# Editing a minibinder against a phage tail assembly protein

The target was a phage tail assembly protein from Candidatus Hamiltonella defensa, or possibly one domain of it. Its site combined a largely hydrophobic helical face with neighbouring strands that offered exposed backbone.

Target sequence: MKSIALSKPIKVHNETISVLDIQEPTFDQVEKFGIPFSYSERGDMRLDTRSALAYLPELAGIPRSSAQQLALHDVFVASMTLVGFF

Starting binder, 93 residues: DNEASEIERMEEVANALLKVIFLLVRDPDASEEEIADAIRRLEEVVEEATDDELEVVMEALEAQQERKDSPRFREFVEFMKGYLEELMRRRSQ

Binder helix 1 ran past the target's L72, F76 and M80 and its strand residues M45 to L47, while helix 3 lay along the target's H73, M80 and G84. All structures and outcomes here were computed, not measured. Each step began from the best design so far.

## Step 1: E59Q

E59Q was evaluated for its effect on binding, and the prediction was neutral. The helix 3 glutamate had only grazed target V77. Glutamine packed against it and hydrogen-bonded to the backbone of target A5, but these contacts brought no evident gain, and the edit was dropped.

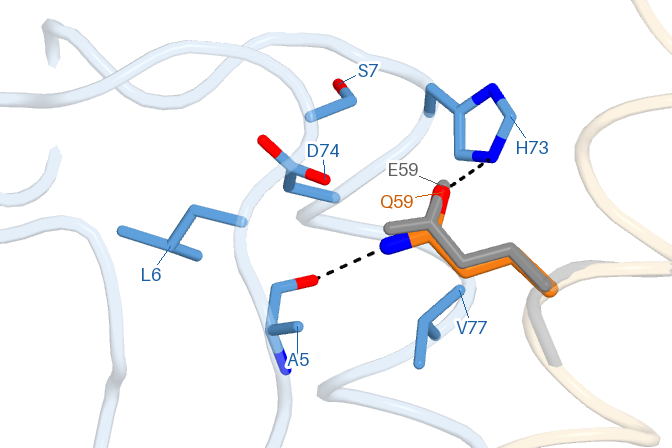
E59Q near target A5, H73 and V77, with the old side chain gray, the new one orange and target residues blue. Here and below, any dashes link polar atoms that lie close in one sampled model; only those that persist from model to model count as bonds in the text.

## Step 2: A14M/F22V

Consider A14M/F22V: relative to the best design so far, predicted affinity was essentially unchanged. On helix 1, methionine rested against target M80, which alanine had only brushed. V22 lost phenylalanine's slight contact with target Y39, and binder K19 lost its hydrogen bond to the target's G43 backbone. Gains and losses may have cancelled, and neither edit was kept.

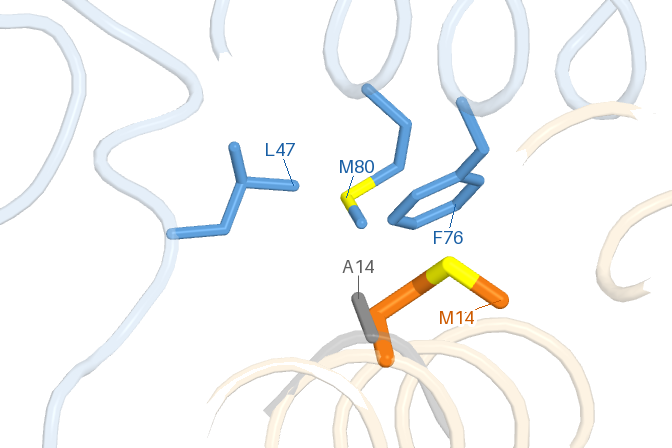
A14M beside target L47, F76 and M80.

## Step 3: E6R/A14Y

Following E6R/A14Y, the complex was predicted to be less stable, and the pair was discarded. Binder E6 had skimmed target L72, and A14 had faced target L47, F76 and M80. No reliable pose emerged, so crowding by the rigid tyrosine ring was only a possible explanation.

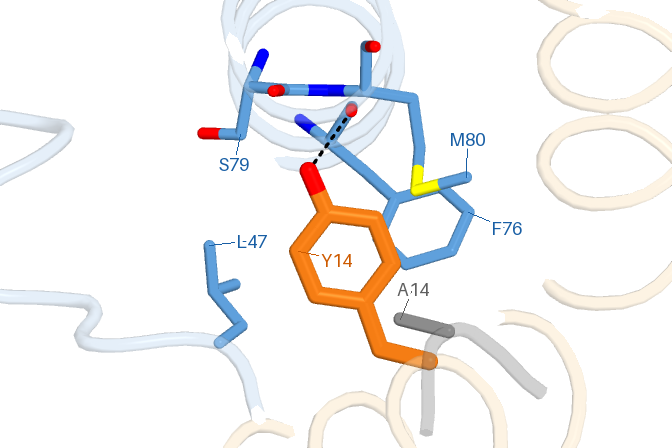
A14Y with target L47, F76, S79 and M80.

## Step 4: M10K/E53L

Were M10K/E53L adopted, the target would be held more weakly, according to the prediction. Binder M10 had lain against target F76, while E53 hardly reached target H73. The variant could not be placed confidently and was dropped. Replacing a hydrophobic contact with a charge plausibly hurt, though E53L may have contributed.

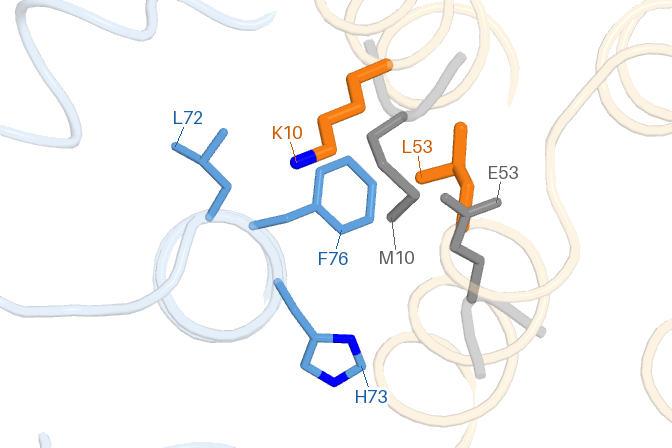
M10K and E53L near target L72, H73 and F76.

## Step 5: R26F/A63S

The R26F/A63S variant seemed, in the model, to bind less strongly than the best design so far, and was set aside. Binder R26 had donated a hydrogen bond to the backbone of target F86, which a phenylalanine side chain cannot do. A63 had lightly touched target K2 and T81. Without a dependable pose, the cause remained open.

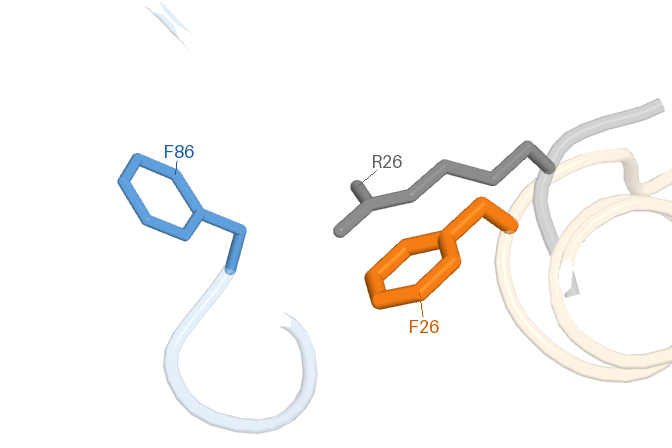
R26F beside target F86.

## Step 6: E11I

E11I was assessed next, and the computed effect on binding was neutral. Isoleucine turned a glancing contact between helix 1 and target T49 into packing, while binder F22 and A60 settled against target M45 and F76, respectively. The contacts did not explain the lack of benefit, and E11 stayed.

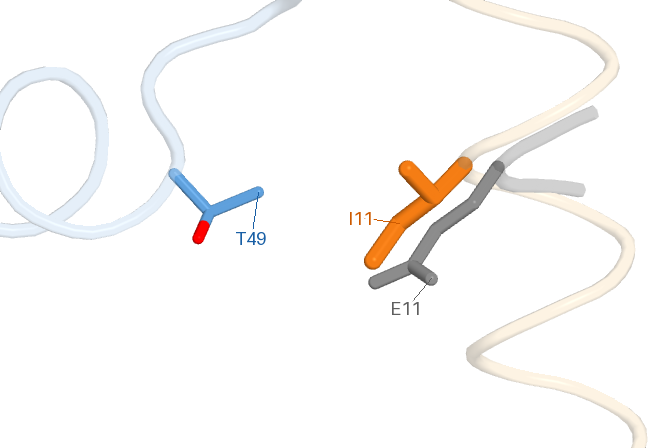
E11I beside target T49.

## Step 7: A60V

Consider A60V: predicted affinity rose greatly, and the edit was carried forward. This helix 3 position sat against target M80 both before and after. Elsewhere, binder D52 and E59 gained hydrogen bonds to target H73, and binder F22 packed against target M45. The slightly larger valine probably filled the space better and seated the binder so that its neighbours could engage.

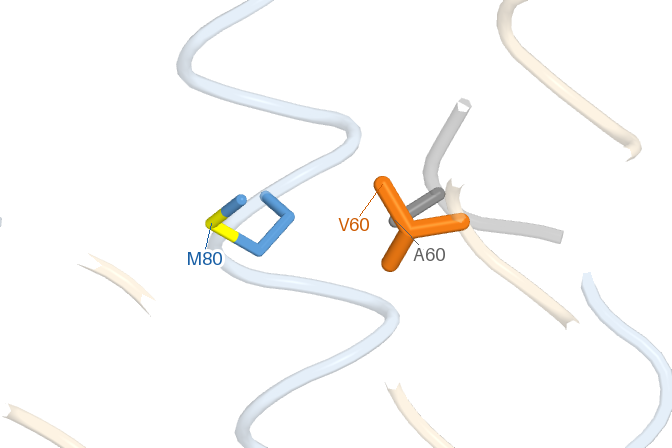
A60V against target M80.

## Step 8: E59M

Following E59M, the modelled complex was far less stable, so glutamate stayed. Methionine kept the packing against target V77 but lost both the packing and the hydrogen bond with target H73. Binder D52 lost its bond to that histidine too. Hydrophobic contact alone apparently could not replace this polar arrangement.

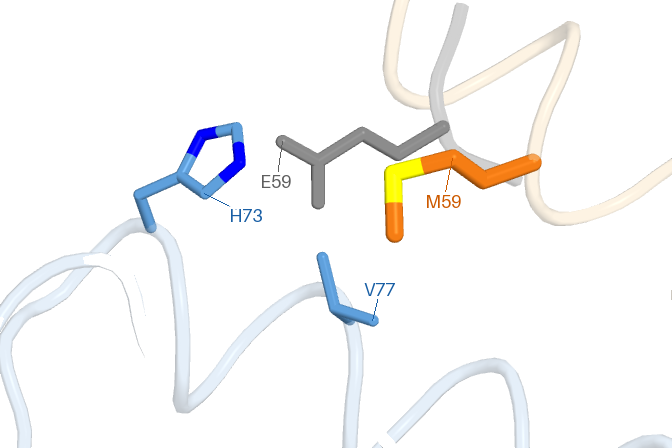
E59M with target H73 and V77.

## Step 9: A14R/R26H

Had A14R/R26H been adopted, the predicted hold on the target would have been far weaker. Binder A14 had by now packed against target M80, and R26 still bonded to the target's F86 backbone. The discarded variant gave no trustworthy pose. A long charged residue in a hydrophobic patch was a likely liability, and histidine may have been too short to stand in for arginine.

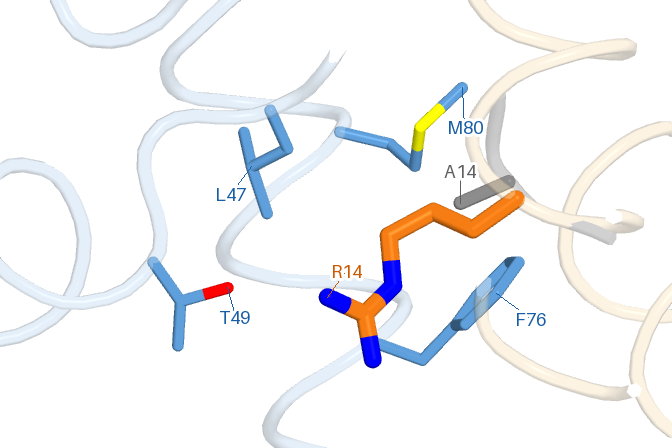
A14R among target L47, T49, F76 and M80.

## Step 10: M10G/E59Y

The M10G/E59Y variant appeared, by prediction, to bind far less strongly than the best design so far, and was rejected. Glycine removed the side chain that had covered target F76 and may have loosened helix 1. Tyrosine replaced the carboxylate bonded to target H73. The pose was uncertain, and either change could have been responsible.

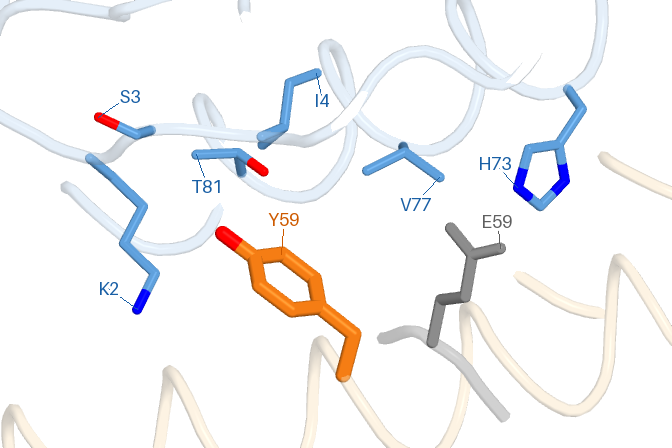
E59Y near target K2, H73, V77 and T81.

## Step 11: V60F

V60F was evaluated, and the binding prediction was strongly unfavorable, so valine remained. It had fitted against target M80, whereas the phenylalanine variant found no convincing pose. Together with alanine, this suggested a narrow size window, with room for a small branched side chain but not a ring.

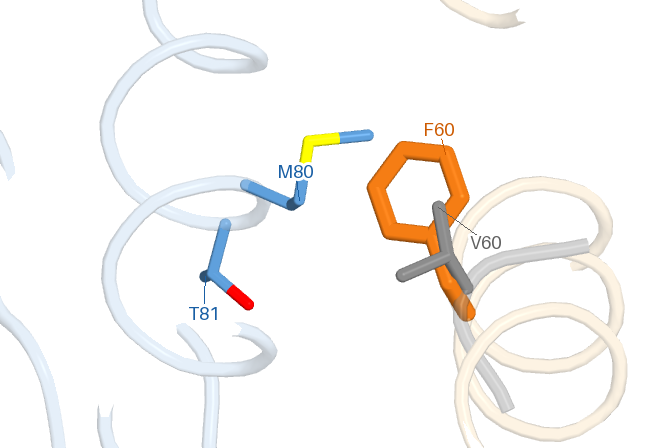
V60F beside target M80 and T81.

## Step 12: E55D/Q64Y

Take E55D/Q64Y: predicted affinity was raised, and both helix 3 edits were kept. Q64 had by this stage only brushed target M80 and G84. Tyrosine packed against both and hydrogen-bonded to their backbone. Position 55 stayed at the fringe of target H73, so tyrosine looked the likelier contributor, although the edits were not tested apart.

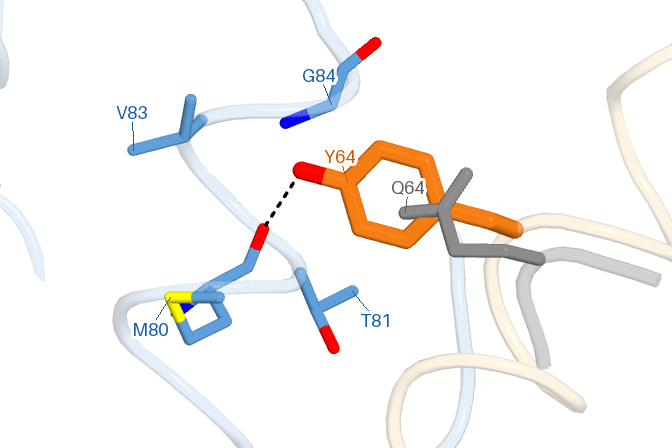
Q64Y with target M80, T81, V83 and G84.

## Step 13: E6K/R67M

Following E6K/R67M, the complex was computed to be more stable, and the pair was carried forward. Methionine gave up arginine's hydrogen bond to the target's G84 backbone but extended its packing from target F85 to K2 and G84. Binder K68 took over the bond to G84, and E59 packed against target H73. K6 touched target L72 less than glutamate had. Broader packing with the backbone bond replaced may explain the pair's gain.

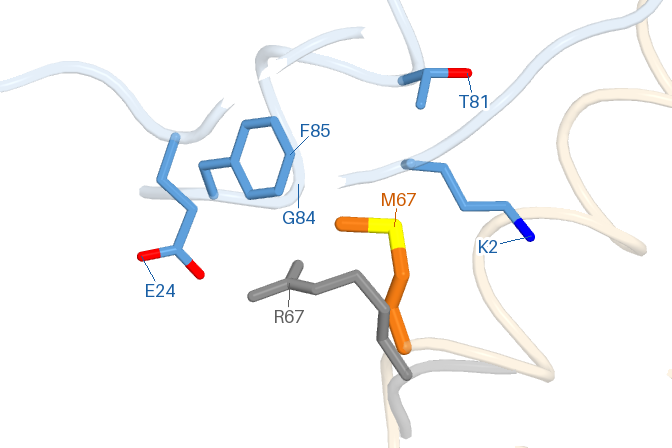
R67M near target K2, G84 and F85.

## Step 14: D52T/Y64L

With D52T/Y64L in place, the target was expected to be held more weakly, and neither edit was retained. Threonine lost the hydrogen bond to target H73. Leucine lacked tyrosine's backbone bonds and only skimmed target M80, T81 and G84, and binder A14 lost its packing against M80. New contacts from binder V60 to target V77 and binder M67 to target T81 apparently did not compensate.

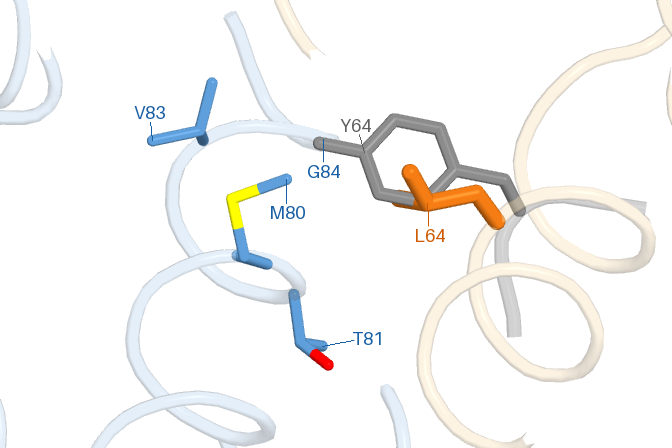
Y64L with target M80, T81, V83 and G84.

## Step 15: N15S

The N15S variant seemed, as modelled, to bind less strongly than the best design so far, so asparagine stayed. Serine preserved the hydrogen bond from helix 1 to the backbone of target L47 but no longer lay against target R46. Asparagine's extra reach therefore probably mattered.

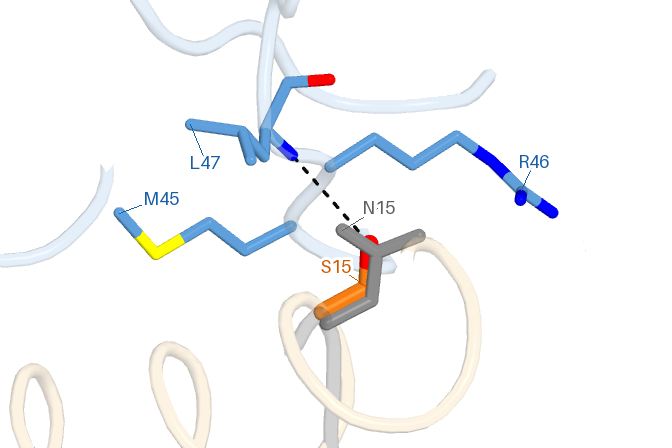
N15S beside target M45, R46 and L47.

## Step 16: E59D

E59D was assessed, and its predicted effect on binding was neutral, leaving glutamate in place. Aspartate stopped packing against target H73 but kept the hydrogen bond to it and the contact with target V77. Binder V60 and E66 gained packing against target V77 and K2, respectively. Set beside E59M, this suggested that the polar bond mattered more than side-chain length.

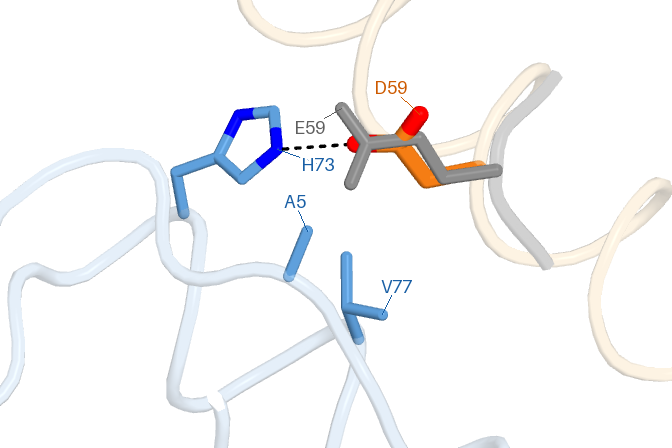
E59D near target A5, H73 and V77.

## Step 17: I7F/A14V

Consider I7F/A14V: predicted affinity was raised, and both helix 1 edits were kept. Where isoleucine had packed against target L72, phenylalanine also reached T49 and F76. Valine added target L47 to alanine's contacts with F76 and M80. Binder E11 lost a hydrogen bond to target T49, and binder L17 and L18 lost packing against target M80 and L47, respectively. Better filling of the hydrophobic patch presumably outweighed those losses.

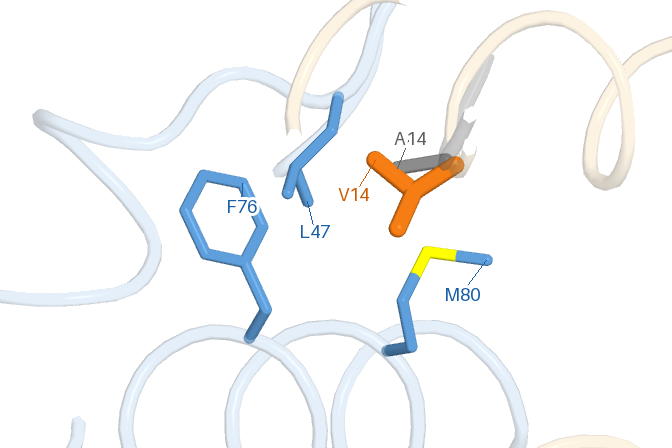
A14V among target L47, F76 and M80.

## Step 18: E85R

Following E85R, the modelled complex was about equally stable, and the edit was not kept. This binder position lay on helix 4, where neither side chain made lasting contact with the target, which probably explains why reversing its charge mattered little.

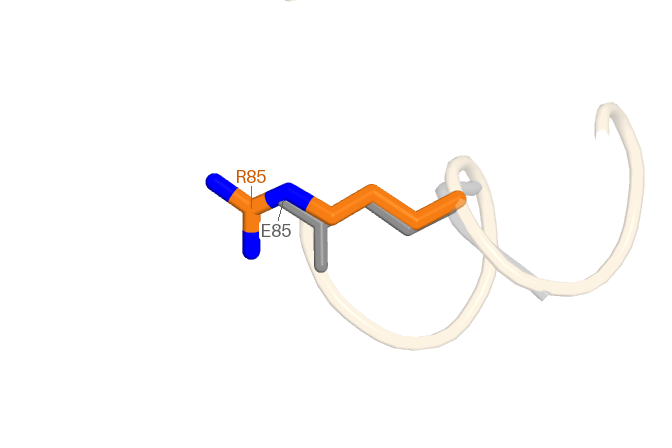
E85R on the binder, with no target residue close enough to be drawn.

## The final design and what the target wants

The best design overall came from step 17. It carried E6K/I7F/A14V/E55D/A60V/Q64Y/R67M and was predicted to bind far better than the start, with a confidently modelled interface.

Final sequence: DNEASKFERMEEVVNALLKVIFLLVRDPDASEEEIADAIRRLEEVVEEATDDELDVVMEVLEAYQEMKDSPRFREFVEFMKGYLEELMRRRSQ

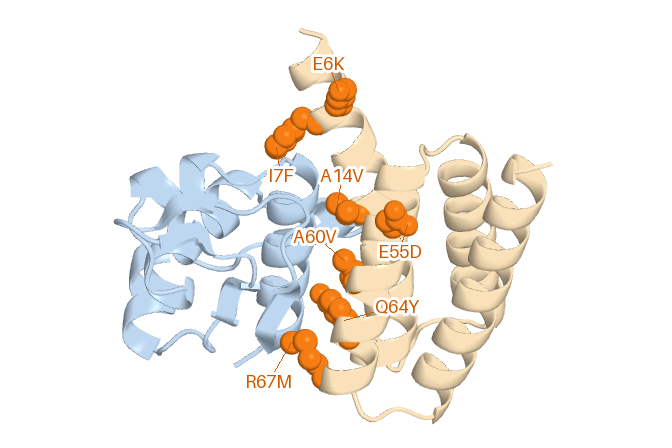
The final complex, with the target pale blue, the binder pale orange and side chains that differ from the start as orange spheres.

The predictions favored a hydrophobic centre over the target's L47, L72, F76 and M80. On the binder, that meant an aromatic ring at 7, methionine at 10 and compact valines at 14 and 60, with L18 and F22 covering target M45. Only A60V showed its benefit as a lone edit; the other gains came in pairs.

Around this centre, they favored acidic side chains at binder 52 and 59 to bond with target H73, and either acid served at 59. Binder N15, K19 and R26 supplied hydrogen bonds to the target backbone at L47, G43 and F86. Near target G84, the preferred arrangement was a tyrosine at binder 64 that both packed and bonded, a methionine at 67 for packing, and K68 as a backbone partner.

The predictions argued against a bulky ring at binder 60, a hydrophobic replacement at 59 and shortening N15 to serine. Less certainly, because those edits came paired, they also disfavored tyrosine or arginine at 14 and giving up M10, R26, D52 or Y64.